Reading an antibody interface with lactose-specific EIIA

The target is the lactose-specific EIIA component of the PTS system: MKKEDVCMLGFEIVAYAGDARSALLDALSKAKEGHFEEAQELIAEAQENIKNAHKTQTDMLAKEASGDDIEMSFIMIHGQDHLMTTLLLKDLVEHIIYLYKKG

The starting binder is an antibody Fv: VH: QVQLVQSGGGVVQPRRSLRLSCAASGFTFSSSWMHWVRQAPGKGLEWVAVILGDGIFKYYADSVKGRFTVSRDNSKNTLYLQMNSLRAEDTSVYYCARLAHPFVPPPEHKRTRDTWGQGTLVTVSS VL: QPVLTQPPSASGSPGQRVTISCSGSSSNIGVTYVNWYQQLPGTAPKLLIYSDNKRPSGVPDRFSGSKSGTSASLAISGLQSEDEAVYYCAAGPRSNAAMVVFGGGTKLTVL

Co-folded model of the target and the binder:
């Protein structure tokens, strides 16, 4: 697998995970203002971005499993960091929004 | 509301330096990829630079590489462009922007992630 | 840098359909998605089409995009006087997906 292609997949994961993180944090801002419908729309956007980042990761795993030698890069590692921390944020977002609804 | 407010332009002599600022509000700045795009008078758009959310990965157009530095301060929600060794051909309106990624499809919910500042004129003239 | 080639101008009468082409290569349009921007006089560009053929909220459905191979096209049906603007295509280069390449722009005149 060419180095350009590995880096392109890394950028793809960073882009999807970053967009998901932005949407989740924007959702929290909207929920803080009482705009809960807008917050749910942003959460749905984030879930789609996470799904796409995970698909890119799964496709890489399949290539490695089929015997491709996958060269690691810092942009790919950065993509994994973004995806994992964004998944954690997604798990917390509903709890935080519930607290805004109570308050 | 989502907003990018620019400052720092002006008239400057060749070989001198100038720093542009772009203040963000209404969206999560720290995870957004931020771009600089310029437009010479009467000409088209030219992409200049990008900086990824955490400020580590930065990329430049060949025309400015080695002379311009993009940076960000996520604690202040501010994007910067340091322009050194300015030339007459750098005369342009400079836009900061959050651009929709052309290499991945955005989600179907169509939240716009494409936001442009008002533009800042930089004139390099003796 | 690879170049995206657009005709420098286009024109049409009110109510007609106009198309604007964007020609690239296998190193940009062939491997990434195409965005289109509208720039009205004296203003910043505005996203008009993303992901080849999708419209952001607030963009009328008379604007449409398409892509075939290494070429993309913007179509404007039911042309209106307020459509008079410069239109840019944009795509990412294969060499670095974080970068963006713009076309030269097409000035649309409504007759």
């Amino acid at each position: 697998m060419k180095k350009e292609d590995v880096c392109m997949l890394g950028f793809e994961i960073v882009a999807y995970a970053g967009d998901a993180r932005s949407a989740l944090l924007d959702a929290l801002s909207k929920a803080k203002e009482g705009h809960f419908e807008e917050a749910q729309e942003l959460i749905a956007e984030a879930q789609e971005n996470i799904k796409n980042a995970h698909k890119t990761q799964t496709d890489m795993l399949a290539k490695e499993a089929s015997g491709d030698d996958i060269e690691m890069s810092f942009i790919m590692i950065h993509g994994q960091d973004h995806l994992m921390t964004t998944l954690l944020l997604k798990d917390l977002v509903e709890h935080i929004i519930y607290l805004y609804k109570k308050g | 509301q989502v907003q990018l407010v620019q400052s720092g332009g002006g008239v400057v002599q060749p070989r001198r330096s100038l720093r542009l600022s772009c203040a963000a509000s209404g969206f999560t700045f720290s995870s957004s990829w931020m771009h600089w795009v310029r437009q010479a008078p009467g000409k088209g758009l030219e992409w200049v630079a990008v900086i990824l959310g955490d400020g580590i990965f930065k990329y430049y157009a060949d025309s400015v590489k080695g002379r311009f530095t993009v940076s960000r301060d996520n604690s202040k929600n501010t994007l910067y462009l340091q322009m050194n060794s300015l030339r007459a051909e750098d005369t342009s309106v400079y836009y900061c922007a959050r651009l929709a990624h052309p290499f991945v499809p955005p989600p179907e919910h169509k939240r716009t992630r494409d936001t442009w500042g008002q533009g800042t004129l930089v004139t390099v003239s003796s | 840098q690879p170049v995206l080639t657009q005709p420098p101008s286009a024109s049409g009468s009110p109510g007609q359909r106009v198309t604007i082409s964007c020609s690239g290569s296998s190193s940009n349009i062939g491997v990434t998605y195409v965005n289109w921007y509208q720039q009205l006089p004296g203003t910043a560009p505005k996203l008009l089409i993303y992901s080849d053929n999708k419209r952001p909220s607030g963009v009328p459905d008379r604007f449409s995009g398409s892509k075939s191979g290494t070429s993309a096209s913007l179509a404007i049906s039911g042309l209106q006087s307020e459509d008079e603007a410069v239109y840019y295509c944009a795509a990412g280069p294969r060499s670095n997906a974080a970068m963006v390449v713009f076309g030269g722009g097409t000035k649309l005149t409504v007759l």

The site is a helical surface with a hydrophobic patch around F11, V14 and A15, and acidic residues including D5, D19, D26 and E45. Binder residues are marked VH or VL and numbered sequentially along each chain; unmarked residues are the target's. Every structure and outcome here is a computed prediction, with no binding measured. Each mutant is compared with the baseline, the best design up to that point.

First, what does VH T28I do to binding? It is predicted to improve it. In CDR-H1, the threonine lies against S22 and L25 and hydrogen-bonds to D26. Isoleucine gives up the bonds to D26 but keeps the other contacts, and its greasier side chain probably suits L25 better. This mutant becomes the baseline.

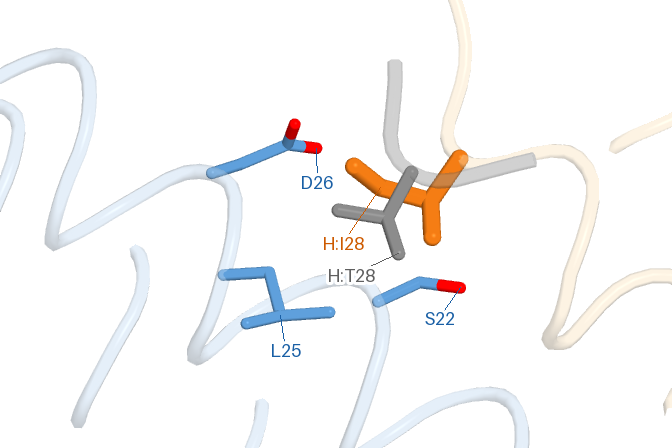
VH T28I beside S22, L25 and D26, with the old side chain gray, the new one orange and target residues blue. The close-ups each come from a single predicted structure, whose polar contacts are dashed; a bond that most other predictions lack is treated as absent in the text.

True or false: with VH P105K, the binder falls behind the baseline? False; predicted binding improves. The lysine keeps this CDR-H3 position's backbone hydrogen bond to Y16 but loses the proline's packing against E12 and Y16, while VH E108 lets go of E48. Those losses don't explain the gain, though a positive charge may suit this acidic target. The change joins the baseline.

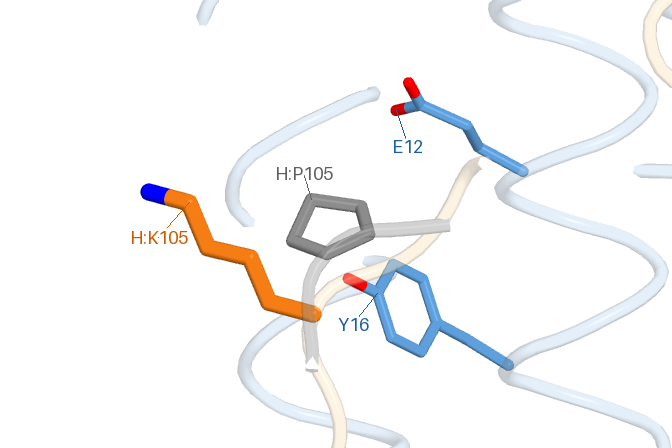
VH P105K with E12 and Y16.

Does VH I28L disrupt association with the target? Yes, the model says it does. Leucine still meets S22 and L25 and also reaches R21, and VH L52 picks up F11. Since the added contacts don't help, shape may matter: leucine branches farther from the backbone than isoleucine.

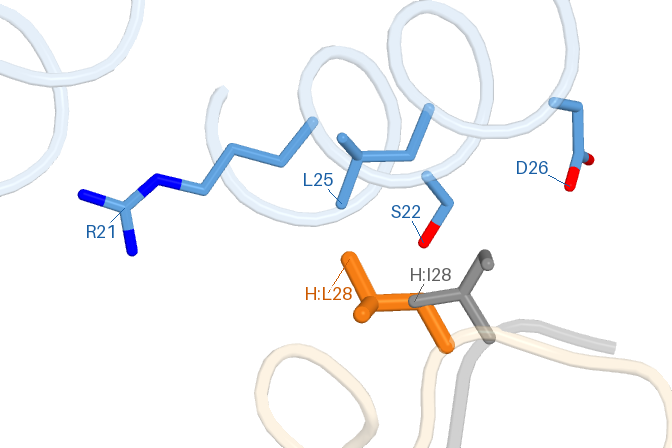
VH I28L among R21, S22, L25 and D26.

Were the binder to carry VH G53Q, how would it fare? Likely on par with the baseline. The CDR-H2 glycine has no lasting contact, whereas glutamine hydrogen-bonds to the backbone of V14 and rests against H82. VH S31, VH L52 and VH P107 gain contacts too. None of this yields a net advantage, so glycine stays.

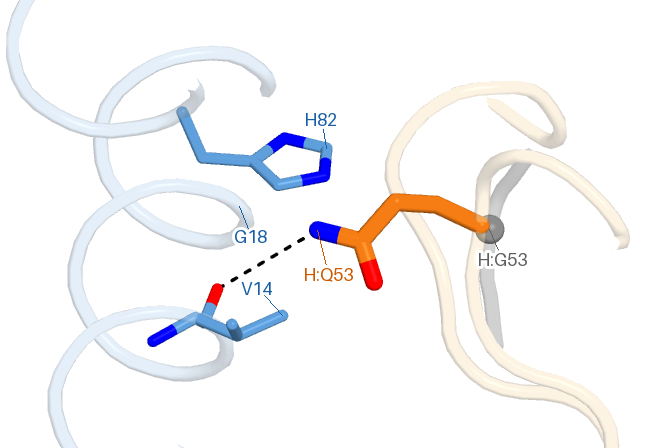
VH G53Q near V14, G18 and H82.

Is the VH V104I mutant a stronger binder? No, it is predicted to bind about as well. Both side chains meet E12, but the larger isoleucine trades Y16 for A15. The exchange appears even, and valine is retained.

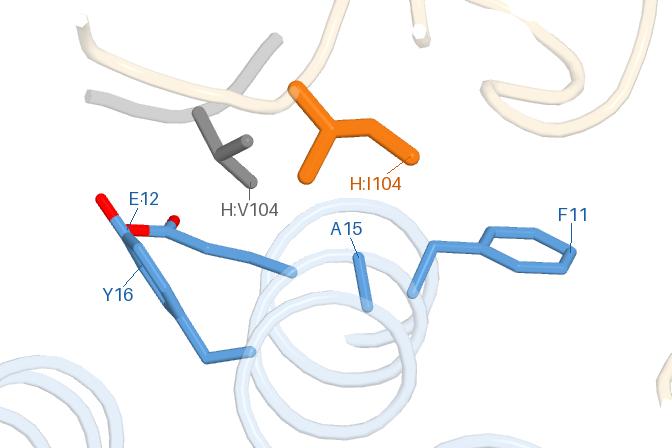
VH V104I with F11, E12, A15 and Y16.

Briefly, what about VH H101L and binding? No effect is predicted. The CDR-H3 histidine sits against A15, which leucine only grazes. That suggests the histidine's contact contributes little, though the swap offers no reason to replace it.

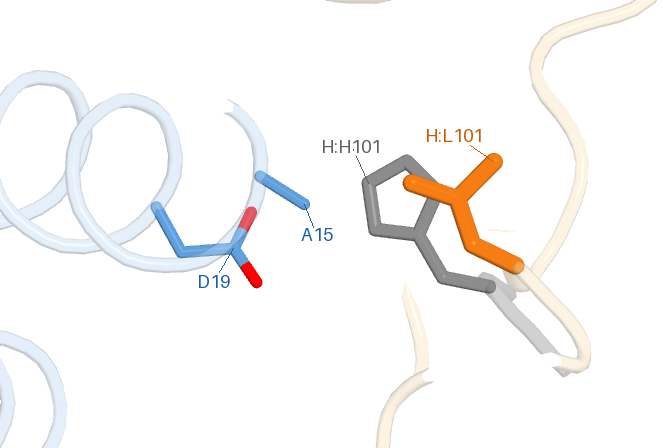
VH H101L beside A15 and D19.

True or false: VH I28F binds less well than the baseline? True, by prediction. Phenylalanine keeps L25 but shifts from S22 to D26, and VH R113 gains a salt bridge to D26. A bulky ring beside a carboxylate is plausibly a poorer fit than the compact isoleucine.

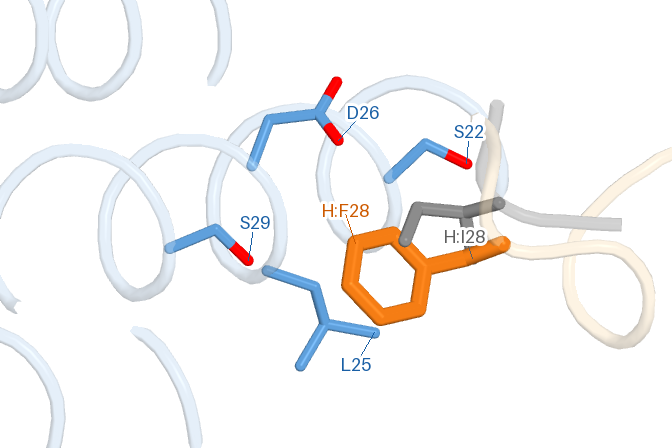
VH I28F with S22, L25, D26 and S29.

Does VL R94P disrupt association? Yes, it is expected to. This CDR-L3 arginine forms a salt bridge with D5, while proline only brushes E4 and M8, although VL S95 now meets E4. Losing the positive charge at this acidic edge, or constraining the loop, could account for the drop.

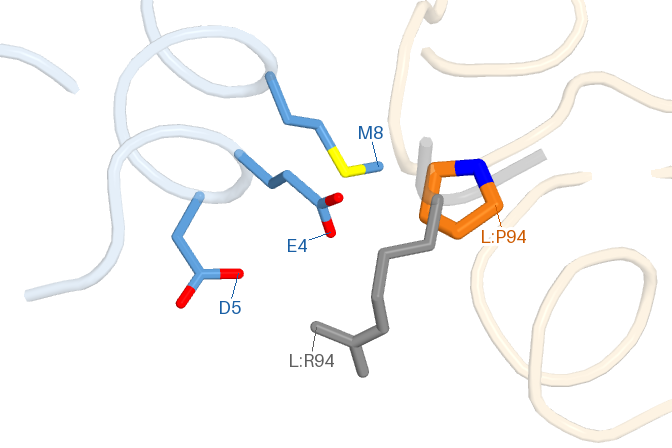
VL R94P near E4, D5 and M8.

How would the binder fare with VL R94K? Likely level with the baseline. Lysine loses the salt bridge too, making only glancing contact with E4, D5 and M8. The bridge itself therefore seems dispensable, and a flexible, positive side chain may be enough. Arginine remains in place.

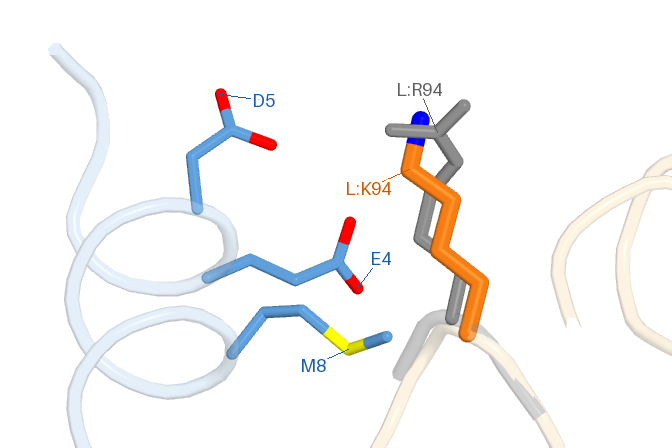
VL R94K near E4, D5 and M8.

Is VH R113L a stronger binder? No, it is predicted to be far weaker. The CDR-H3 arginine pairs with E45, and with leucine there the model cannot place the binder reliably. No new contacts can be read, but an uncharged side chain cannot supply that salt bridge.

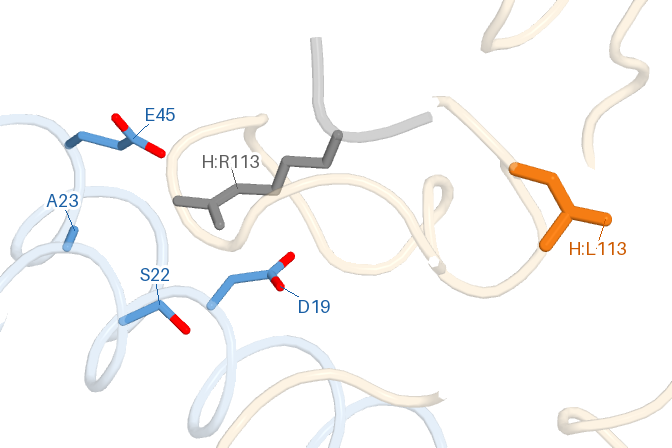
VH R113L laid onto the earlier design's pose, with D19, S22, A23 and E45.

In short, what does VH I28V do to binding? Essentially nothing, in the model. Valine lies against S22 and L25 just as isoleucine does. Both are nonpolar and branch at the first side-chain carbon, a combination that threonine, leucine and phenylalanine lack and that this spot seems to prefer. The baseline keeps isoleucine.

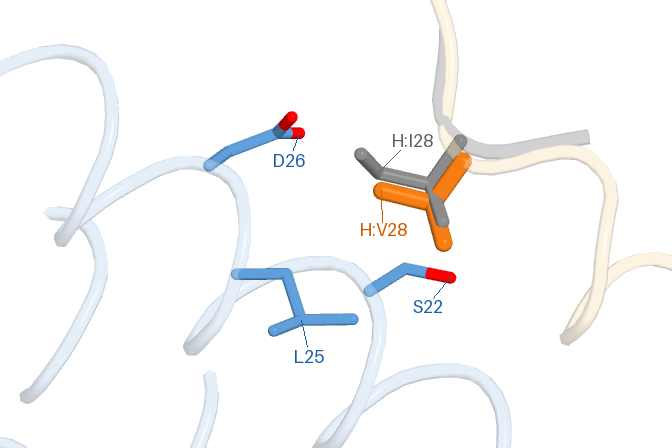
VH I28V beside S22, L25 and D26.

True or false: VH R111K costs the binder some affinity? False; it is predicted to bind about as well. In this baseline the CDR-H3 arginine only skims L42 and E45, and lysine settles on no partner. With the charge preserved, there is apparently little to lose. Arginine stays.

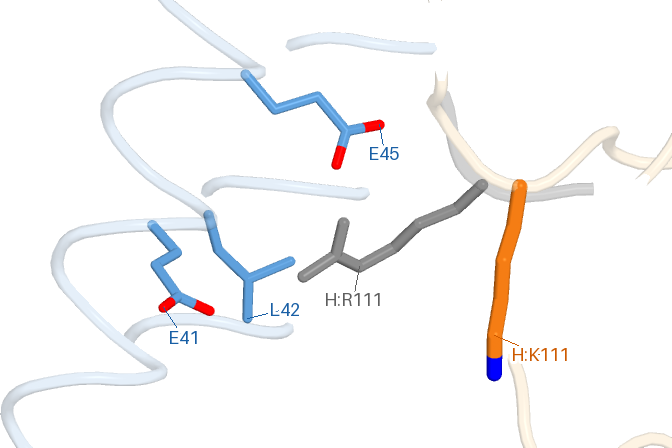
VH R111K with E41, L42 and E45.

Does VL T32S disrupt association? Yes, predicted binding weakens. The CDR-L1 threonine makes faint contact with M8, and serine loses it. More strikingly, VH F103 leaves F11, E12 and A15 for M8. The threonine's methyl group may help hold that ring in position.

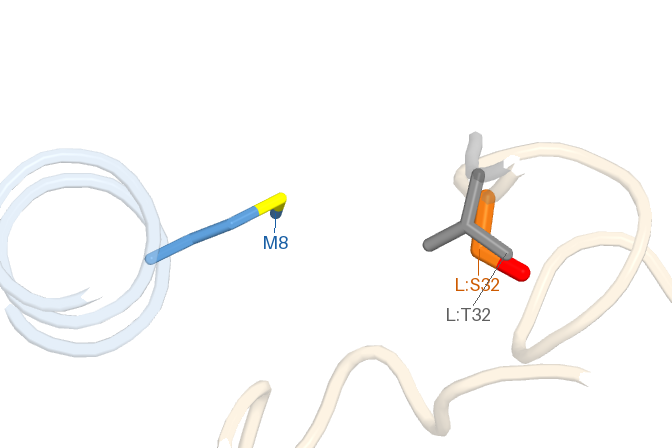
VL T32S next to M8.

Were the binder to carry VH R113Y, how would it do? Likely far worse than the baseline. Tyrosine finds no stable partner in place of the E45 salt bridge, and the binder shifts on the target. VH H101 gains a hydrogen bond to D19, but VH I28 loses L25 and VH V104 loses E12 and Y16. The arginine seems to anchor much more than its own surroundings.

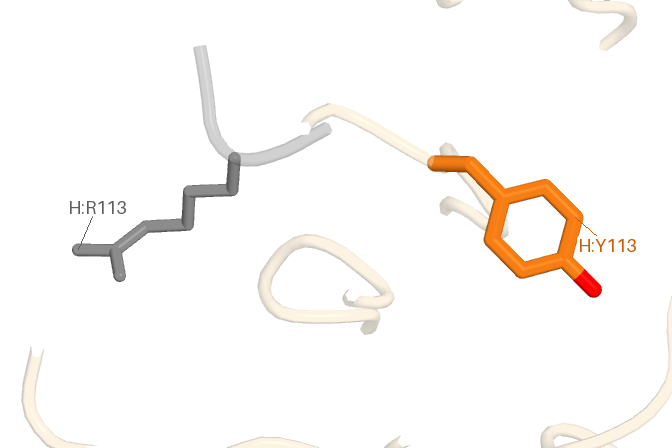
VH R113Y with the old binder laid onto the new pose, where no target residue is close enough to draw.

Does VH R113M make a stronger binder? No, the prediction is much weaker, with no trustworthy placement on the target. Methionine is long and flexible like arginine, but neutral. Together with the leucine and tyrosine results, this points to the charged group facing E45 as what matters.

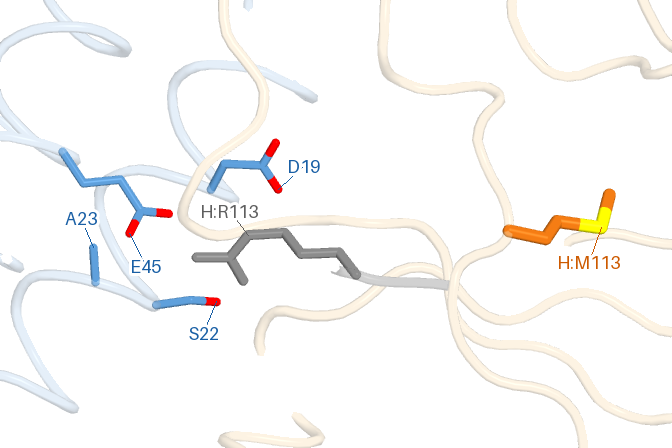
VH R113M laid onto the earlier design's pose, with D19, S22, A23 and E45.

And VH S31A, does it affect binding? No real effect is predicted. The CDR-H1 serine hydrogen-bonds to S22, whereas alanine simply rests against it. A small side chain seems sufficient with or without the hydroxyl, and serine is kept.

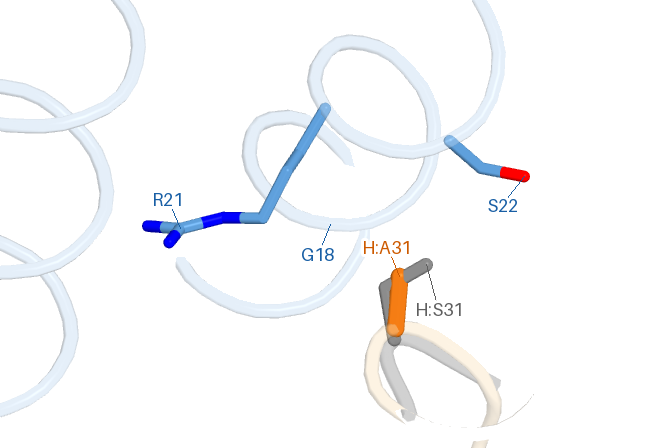
VH S31A with G18, R21 and S22.

True or false: with VH K110S, the binder no longer matches the baseline's hold on the target? False; it is predicted to bind better. The CDR-H3 lysine has no consistent partner, while serine tucks against E45, and VH S31 gains contact with G18. The shorter side chain may let the loop sit closer, even at the cost of a positive charge. This change is carried forward.

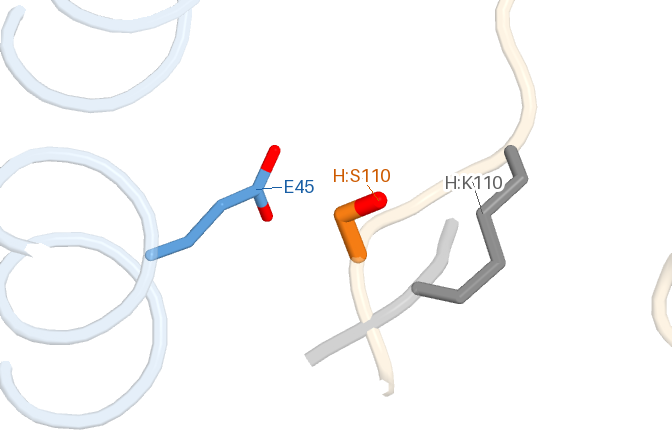
VH K110S beside E45.

Does VH F103Y disrupt association? Yes, according to the model. The CDR-H3 phenylalanine lies across F11, E12 and A15, but tyrosine moves over to M8. VH V104 gains A15 and VL A97 gains F11, evidently without compensating. The added hydroxyl probably fits poorly in this largely nonpolar spot.

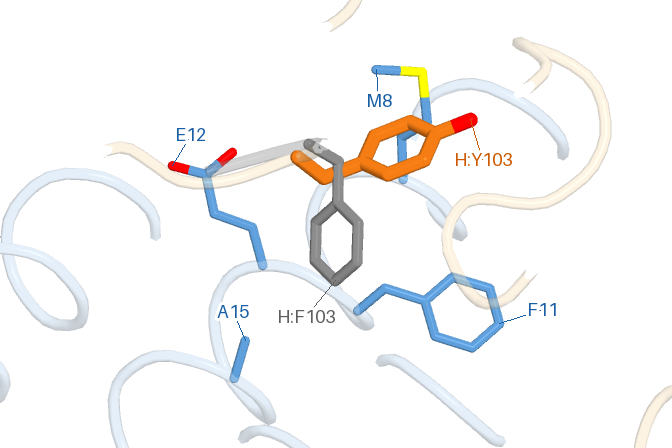
VH F103Y among M8, F11, E12 and A15.

The best design overall carries VH T28I/P105K/K110S and is confidently modelled, with predicted binding far better than at the start: VH: QVQLVQSGGGVVQPRRSLRLSCAASGFIFSSSWMHWVRQAPGKGLEWVAVILGDGIFKYYADSVKGRFTVSRDNSKNTLYLQMNSLRAEDTSVYYCARLAHPFVKPPEHSRTRDTWGQGTLVTVSS VL: QPVLTQPPSASGSPGQRVTISCSGSSSNIGVTYVNWYQQLPGTAPKLLIYSDNKRPSGVPDRFSGSKSGTSASLAISGLQSEDEAVYYCAAGPRSNAAMVVFGGGTKLTVL

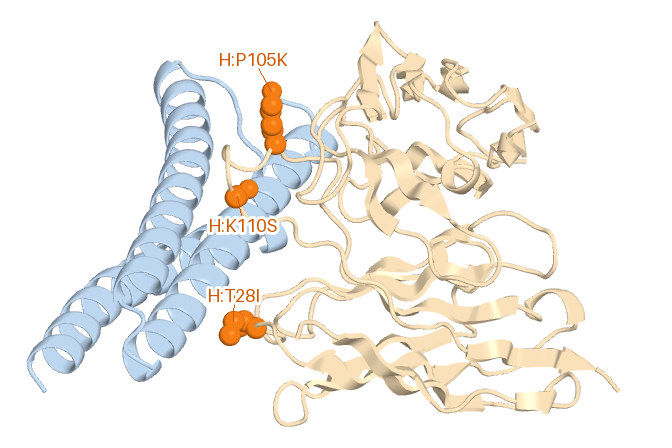
The final complex, with the target pale blue, the binder pale orange and side chains that differ from the start as orange spheres.

Above all, the predictions favor arginine at VH 113, which in the final model forms salt bridges with both D19 and E45. Each neutral replacement tried there is heavily penalized. They also favor phenylalanine at VH 103, lying over F11, E12 and A15, with threonine at VL 32 apparently supporting it. The untested VH W33, VH Y59 and CDR-L3 contacts help cover F11, while VH F57 meets F74, I75 and H78.

Around that core, the model prefers isoleucine or valine at VH 28 against S22 and L25, lysine over proline at VH 105, a small serine at VH 110, and arginine or lysine at VL 94 near D5. VH 31, 53, 101, 104 and 111 tolerate the substitutions tried. The things to avoid are leucine or phenylalanine at VH 28, proline at VL 94, anything that displaces VH F103, and loss of the charge at VH 113.